Researcher: The target is a eukaryotic peptidylprolyl isomerase, with this sequence: MALNISTELGVIRLRLRPDAAPETASYISRAAAAGAYDGTSFYRSDFVIQCGLHGSGKPNPLGVDLKVNETALHQRVSNARGTAAVAHWDVPDCGNTEFFINLGANSHLDAAYGGYCVFACVEDDASFAVVDQIAEAVKQRSKVAIQSITVS

The starting design is a 64-residue minibinder: MSREEVRRIIEEVFRELDPEGSEEELEEFVKFVLKALKGGYPATEEVLKASVFILYENWKEARQ

Structure prediction before any mutation:
Amino acid sequence: MALNISTELGVIRLRLRPDAAPETASYISRAAAAGAYDGTSFYRSDFVIQCGLHGSGKPNPLGVDLKVNETALHQRVSNARGTAAVAHWDVPDCGNTEFFINLGANSHLDAAYGGYCVFACVEDDASFAVVDQIAEAVKQRSKVAIQSITVS
Amino acid sequence: MSREEVRRIIEEVFRELDPEGSEEELEEFVKFVLKALKGGYPATEEVLKASVFILYENWKEARQ
């Protein structure tokens, strides 16, 4: 099962990892299917690209935050290049619709604040190319809109 | 980068883009940006500023 992130620069396919994070993968998939990410953007590019409802004015259609951090509960997956993880502040169980895609091996995220839970990974080379194009565009102060995220 | 360095850069960008913005608006914007930097701070001032400019646009739009 995959998430398809459609942008003006192309489509990113993320293969979900329910072996690593079943509840996290389900939460993000349900948010996406409910249209949460439509018209939002990738608003950060540094060691990750990051997106979500932050600054969009849109309500979370699920009405609840993700209450669990699955980083150490199942198959461990490091924050390697191309993995996607749920963003949270300094408390591990405060994740929500915000997620990021790692641009490189960011293993320091595996333990920071209880770990940043990997729930998906970039599926193919075409998707990696789109990720890199988004990363470069955002670094040049060009916001990249998310047209939709679909589940397939 | 330290949290103090990140905050100073956020403030610098805010004052450049919104020179008549109030101190209350600055604090609101600082919190808005810091929430977007979950997982750590960028390595350089230049990379941070790029995100802060985009986040300022998002912040202004959300307030309309």

How does it sit on the target?

Modeller: The prediction finds no reliable placement for it. All the structures here are computed, and effects on binding are judged from those models rather than measured.

Researcher: The first round pairs the binder mutations Leu37Tyr, in helix 2, and Lys38Gly, in the following loop. What happens?

Modeller: Predicted binding is essentially unchanged. Adding an aromatic ring and removing a positive charge leaves the binder unplaced, and the start remains the incumbent, our best design so far.

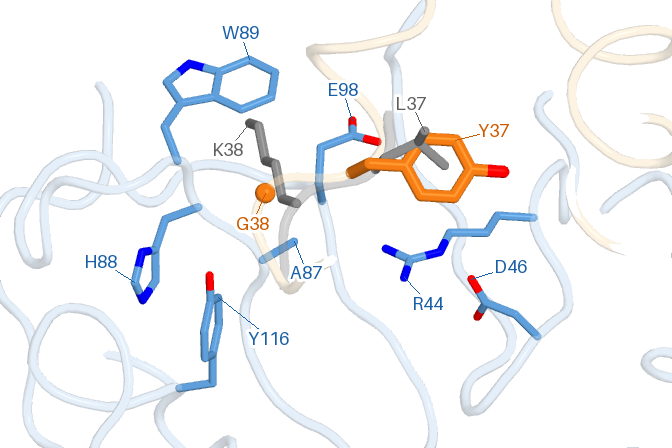
Lys38Gly and Leu37Tyr near target Arg44, Trp89 and Tyr116, with old side chains gray, new ones orange and target residues blue. These views use one predicted model apiece and draw its polar contacts as dashes; the text counts only contacts that most of the models share.

Researcher: What about Ile54Asp, in helix 3?

Modeller: It is expected to hurt. A hydrophobic side chain becomes a short acid, but neither version docks convincingly, so contacts cannot say why.

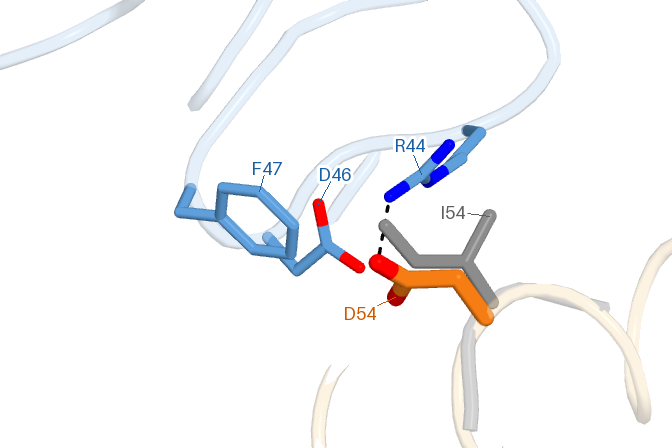
Ile54Asp near target Arg44, Asp46 and Phe47, with the old binder laid onto the new pose.

Researcher: And Phe32Tyr, in helix 2, with Ile54Tyr?

Modeller: Predicted binding is weaker. Both positions now carry a ring with a polar hydroxyl, and the placement stays uncertain.

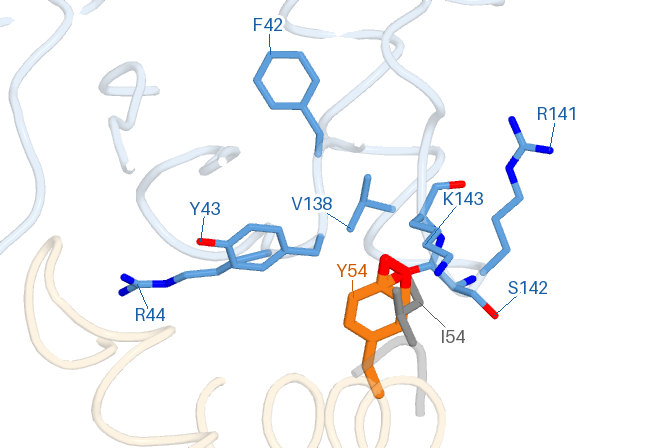
Ile54Tyr near target Tyr43, Val138 and Arg141.

Researcher: How do Phe32Lys and Leu34Met fare, both in helix 2?

Modeller: The pair is expected to reduce affinity. A ring gives way to a charge and a branched side chain to a flexible one, with no dependable interface to show which matters.

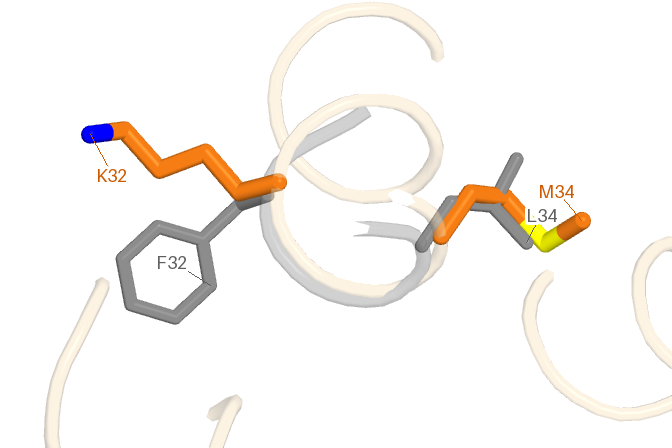
Phe32Lys and Leu34Met, with the old binder laid onto the new pose and no target residue close enough to draw.

Researcher: Suppose the mutations are Phe32Glu and Leu37Gln?

Modeller: Predicted binding comes out weaker. Two hydrophobic side chains turn polar, and the binder still has no settled position.

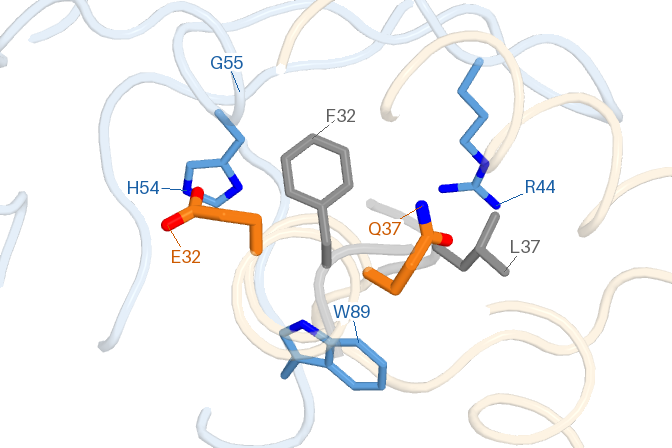
Phe32Glu and Leu37Gln near target Arg44, His54 and Trp89.

Researcher: What do Lys35Leu and Leu37Met do, on the same helix?

Modeller: They make no appreciable difference to predicted binding. The helix becomes more hydrophobic without finding a definite site.

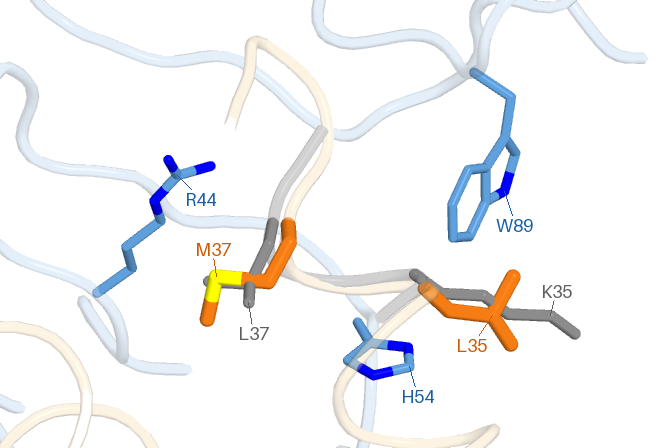
Lys35Leu and Leu37Met near target Arg44, His54 and Trp89.

Researcher: And Phe32Glu alone?

Modeller: That is expected to hurt, so glutamate needs no second mutation to do harm. Phenylalanine's hydrophobic ring may be useful here, though there are no trustworthy contacts to confirm it.

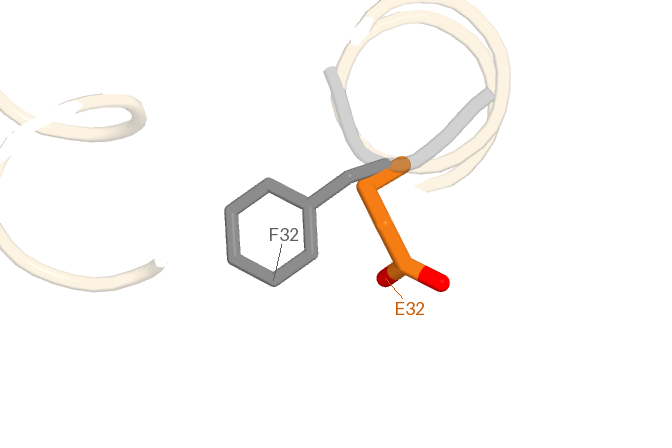
Phe32Glu, with the old binder laid onto the new pose and no target residue close enough to draw.

Researcher: Next come Gly39Glu, in the loop, and Glu61His, in helix 3.

Modeller: Together they give weaker predicted binding. One acid is added and another removed, and the unresolved pose offers no explanation. The start is still the incumbent.

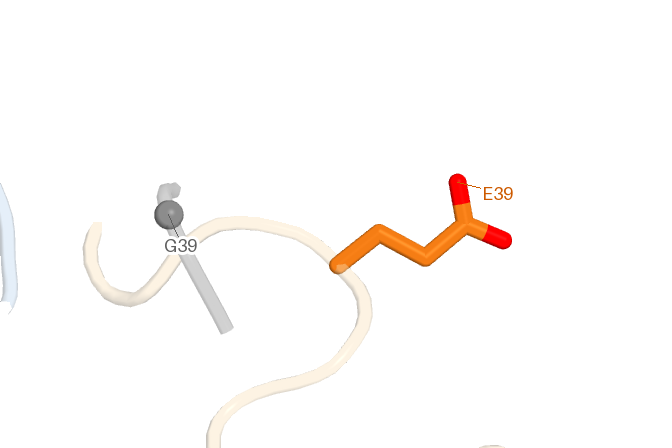
Gly39Glu, with the old binder laid onto the new pose and no target residue close enough to draw.

Researcher: What about Gly39Leu?

Modeller: Predicted binding is far stronger, and the binder now docks in a well-defined way. Leu39 nestles among target Phe47, Val48, Phe100, Leu109 and Tyr116. Glycine has no side chain to offer this hydrophobic pocket, whereas leucine can bury itself there and probably anchors the binder. This becomes the incumbent.

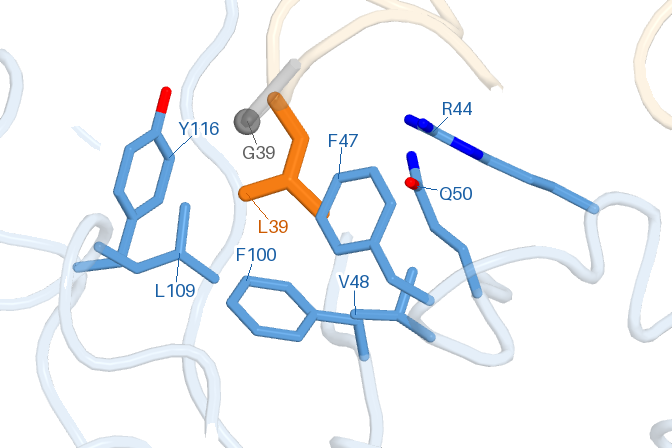
Gly39Leu among target Phe47, Val48, Phe100, Leu109 and Tyr116.

Researcher: With that in place, what does Lys49Glu do in helix 3?

Modeller: It is expected to reduce affinity. Lys49 has no consistent partner, while Glu49 forms a salt bridge with target Arg141, and binder Lys38 gains contacts with target Ala87, His88 and Tyr116. However, binder Ala36 loses its backbone hydrogen bond to target Arg44, and the Leu39 anchor parts from target Leu109. Those losses may outweigh the gains, so Lys49 stays.

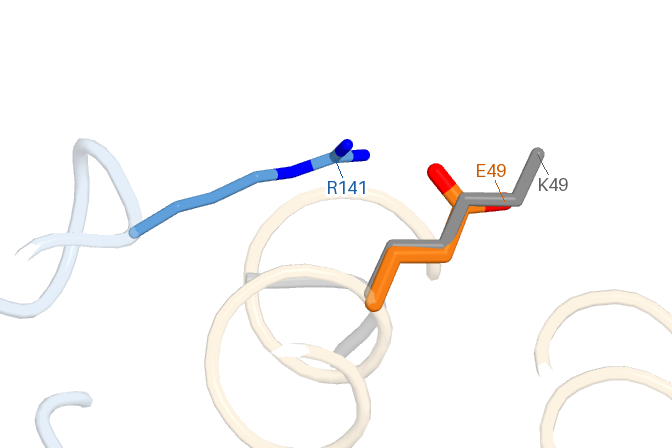
Lys49Glu beside target Arg141.

Researcher: And Leu37Val with Glu61Gln?

Modeller: Predicted binding weakens. Valine still rests against target Arg44, as leucine does, but neutral glutamine cannot keep Glu61's salt bridge with target Lys143 and only grazes it. That plausibly costs more than is gained from binder Lys38 reaching target His88 and binder Ile54 reaching target Ser142. The incumbent stands.

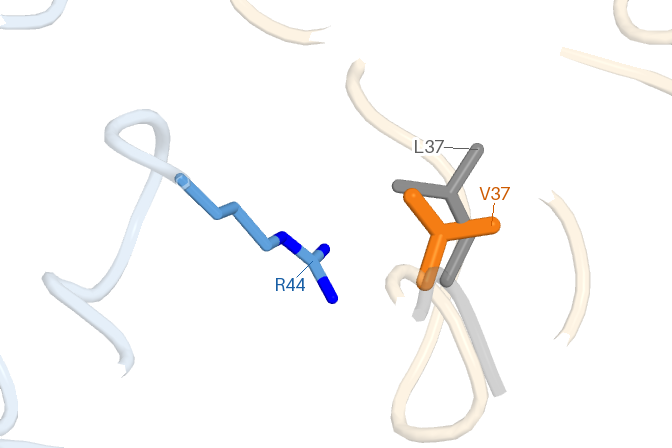
Leu37Val beside target Arg44.

Researcher: How about Ala36Leu, in helix 2, with Phe53Glu, in helix 3?

Modeller: They are expected to enhance affinity greatly. Ala36 offers backbone hydrogen bonds to target Arg44 and Gln50. Leu36 keeps the one to Gln50, and its larger side chain fits against target Tyr43, His54, Gly55, Trp89 and Glu98. Glu53 lies along target Arg141 as phenylalanine does, but adds a salt bridge to its positive tip.

Elsewhere, binder Lys38, Ala50 and Leu55 gain contacts with target Tyr113, Arg141 and Gly55 respectively, while binder Phe32 loses a backbone hydrogen bond to target His54. Better filling and charge pairing may both contribute, and both mutations enter the incumbent.

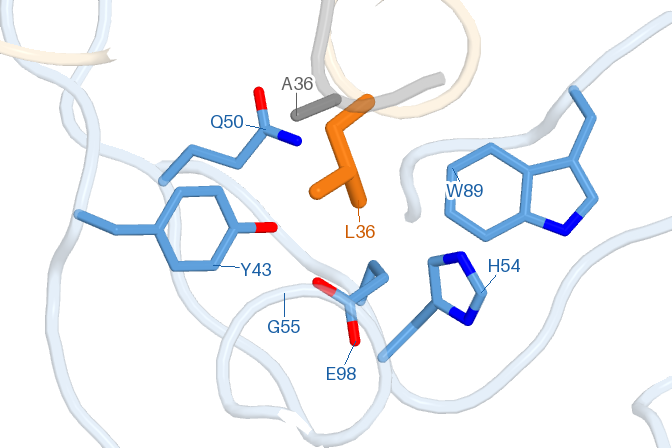
Ala36Leu among target Tyr43, Gln50, His54, Gly55, Trp89 and Glu98.

Researcher: What follows from Leu36Ser with Glu57Lys, in helix 3?

Modeller: Predicted binding is far weaker, and the binder loses its defined placement. Small, polar serine is unlikely to replace leucine against target Tyr43 and Trp89. Binder Glu57 only skims target Lys143, but a lysine there might repel it. Either mutation could be responsible.

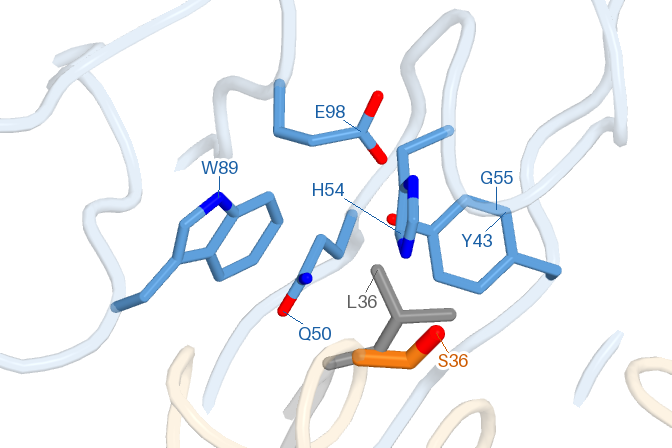
Leu36Ser near target Tyr43, His54 and Trp89, with the variant laid onto the earlier design's pose.

Researcher: And Lys35Gln with Leu39Gly?

Modeller: That pair is expected to hurt badly, and the docking becomes unreliable. Glycine empties the pocket that Leu39 fills, reversing the mutation that first settled the binder, so it is the likelier cause. Replacing Lys35, which leans on target Trp89, may add to the loss.

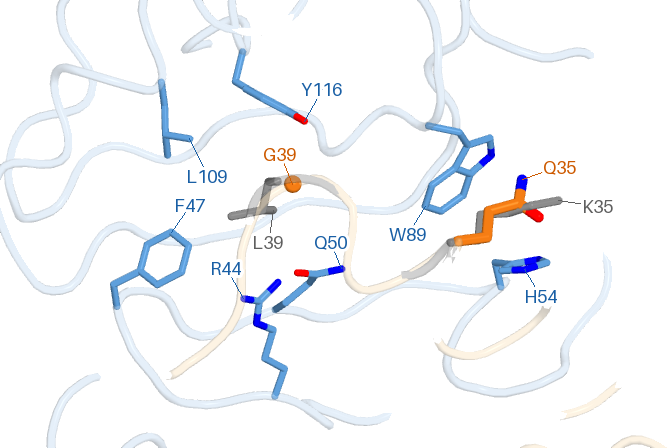
Leu39Gly and Lys35Gln near target Phe47, Trp89 and Tyr116, with the variant laid onto the earlier design's pose.

Researcher: What about Leu37Ile with Tyr41Phe, in the loop?

Modeller: Predicted binding is much weaker, with no convincing pose. In the incumbent, Leu37 lies against target Arg44, and Tyr41 just brushes target Arg44, Asp46 and Phe47. Those contacts do not explain so large an effect from shifting a branch and removing a hydroxyl.

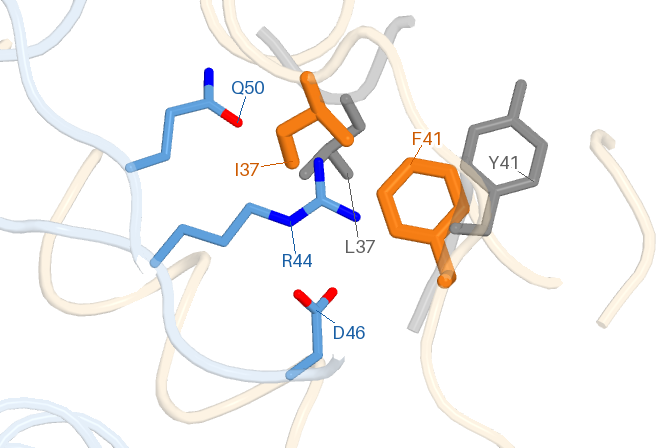
Tyr41Phe and Leu37Ile near target Arg44, Asp46 and Gln50, with the variant laid onto the earlier design's pose.

Researcher: How do Lys38Glu and Glu61Asp do?

Modeller: They are expected to reduce affinity sharply. Lys38 sits against target Trp89 and Tyr113 and forms a salt bridge with target Asp90. Glu38, whose charge would repel that aspartate, only grazes target Tyr113 and Tyr116. Asp61 keeps its charge but seems too short to bridge to target Lys143, and binder Ala62 leaves target Gly57. Losing both salt bridges is a plausible cause.

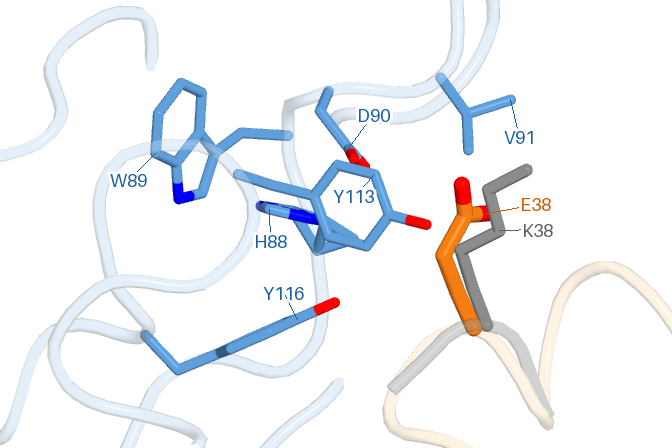
Lys38Glu near target Trp89, Asp90, Tyr113 and Tyr116.

Researcher: And Leu37Phe with Glu57Arg?

Modeller: Predicted binding is far weaker. Phe37 keeps leucine's contact with target Arg44, and Arg57 trades a glancing touch on target Lys143 for a hydrogen bond to the backbone of target Arg141. But binder Leu36 loses target Glu98, and binder Lys38 loses target Tyr113. The ring may unseat its neighbours, or the arginine may suit that positive patch poorly. The incumbent is unchanged.

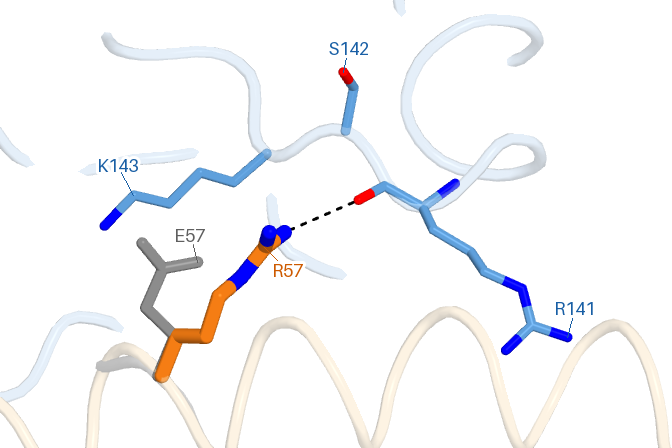
Glu57Arg near target Arg141, Ser142 and Lys143.

Researcher: What about Lys31Asn, in helix 2, with Val47Asp, in helix 3?

Modeller: The pair is expected to help. Position 31 has no lasting target contact either way. Binder Val47 rests on target Asp46, whereas Asp47 forms a salt bridge with target Lys139. That pairing is a plausible source of the gain, though neither mutation appears alone. Both join the incumbent.

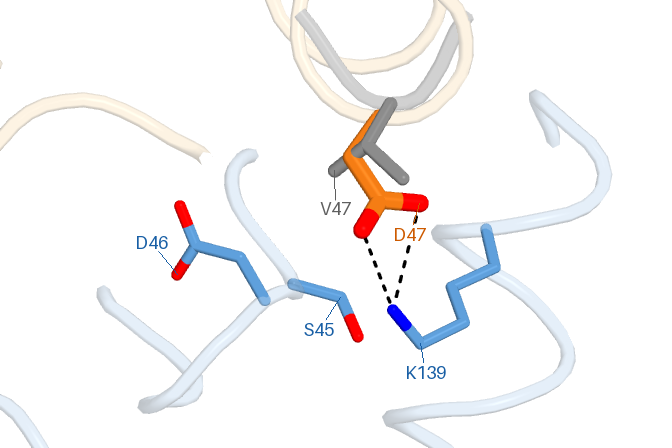
Val47Asp near target Ser45, Asp46 and Lys139.

Researcher: And Tyr41Gly with Ser51Phe, in helix 3?

Modeller: Predicted binding becomes much weaker. Gly41, like tyrosine, makes only marginal contact with target Arg44, Asp46 and Phe47. Ser51 skims target Tyr43, Arg44 and Ser45, while the bulkier Phe51 presses against the first two. Meanwhile binder Leu36 loses its hydrogen bond to target Gln50, and binder Leu37 and Leu39 lose target Arg44 and Leu109 respectively. The ring may wedge the partners apart, or glycine may loosen the loop.

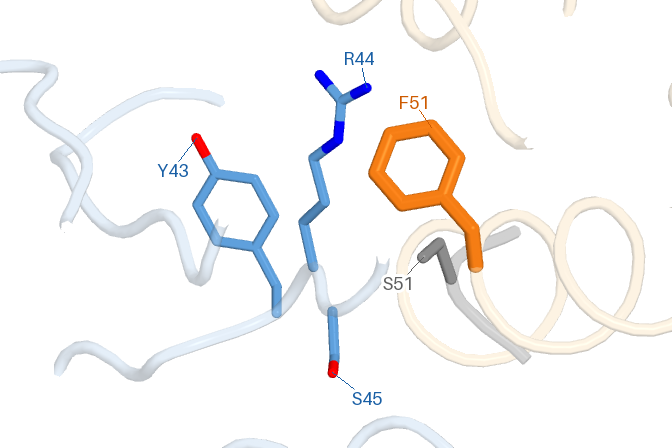
Ser51Phe near target Tyr43, Arg44 and Ser45.

Researcher: Which design is best overall?

Modeller: The incumbent carrying Lys31Asn, Ala36Leu, Gly39Leu, Val47Asp and Phe53Glu. It has a confidently modelled interface and far stronger predicted binding than the start.

Its sequence is: MSREEVRRIIEEVFRELDPEGSEEELEEFVNFVLKLLKLGYPATEEDLKASVEILYENWKEARQ

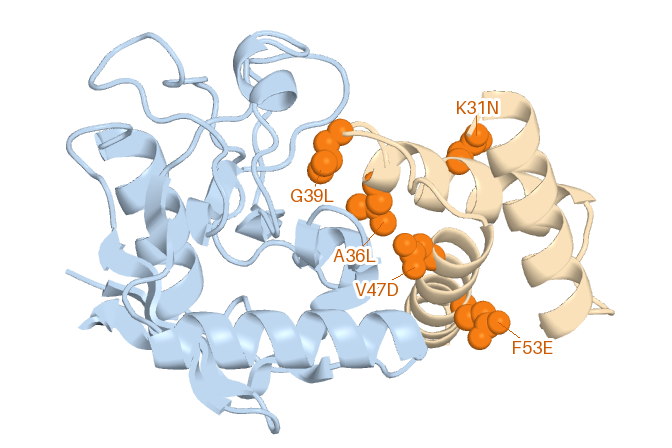
The final complex, with the target pale blue, the binder pale orange and side chains that differ from the start as orange spheres.

Researcher: So what does this target want from a binder?

Modeller: The predictions favor two hydrophobic anchors: Leu39 in the pocket lined by target Phe47, Val48, Phe100, Leu109 and Tyr116, and Leu36 against target Tyr43, His54 and Trp89. Around them, binder Phe32 covers target His54 and Gly55, binder Lys35 and Lys38 lean on target Trp89, and binder Leu37 meets target Arg44, which also hydrogen-bonds to the backbone of binder Gly40.

Along helix 3, they favor acids that reach the target's positive residues: binder Asp47 to Lys139, Glu53 to Arg141 and Glu61 to Lys143. Hydrophobic Ile54 and Leu55 of the binder sit against target Tyr43, and binder Asn58 hydrogen-bonds to target Ser41, Gly55 and Lys143.

They argue against glutamate at binder position 32 and aspartate at 54. On the evidence of paired mutations, they also discourage shrinking either anchor, reversing the charge at 38 or 57, shortening or neutralizing Glu61, adding bulk at 51, and replacing Leu37 or Tyr41. Even a new salt bridge is not expected to help if it comes with a less snugly seated anchor.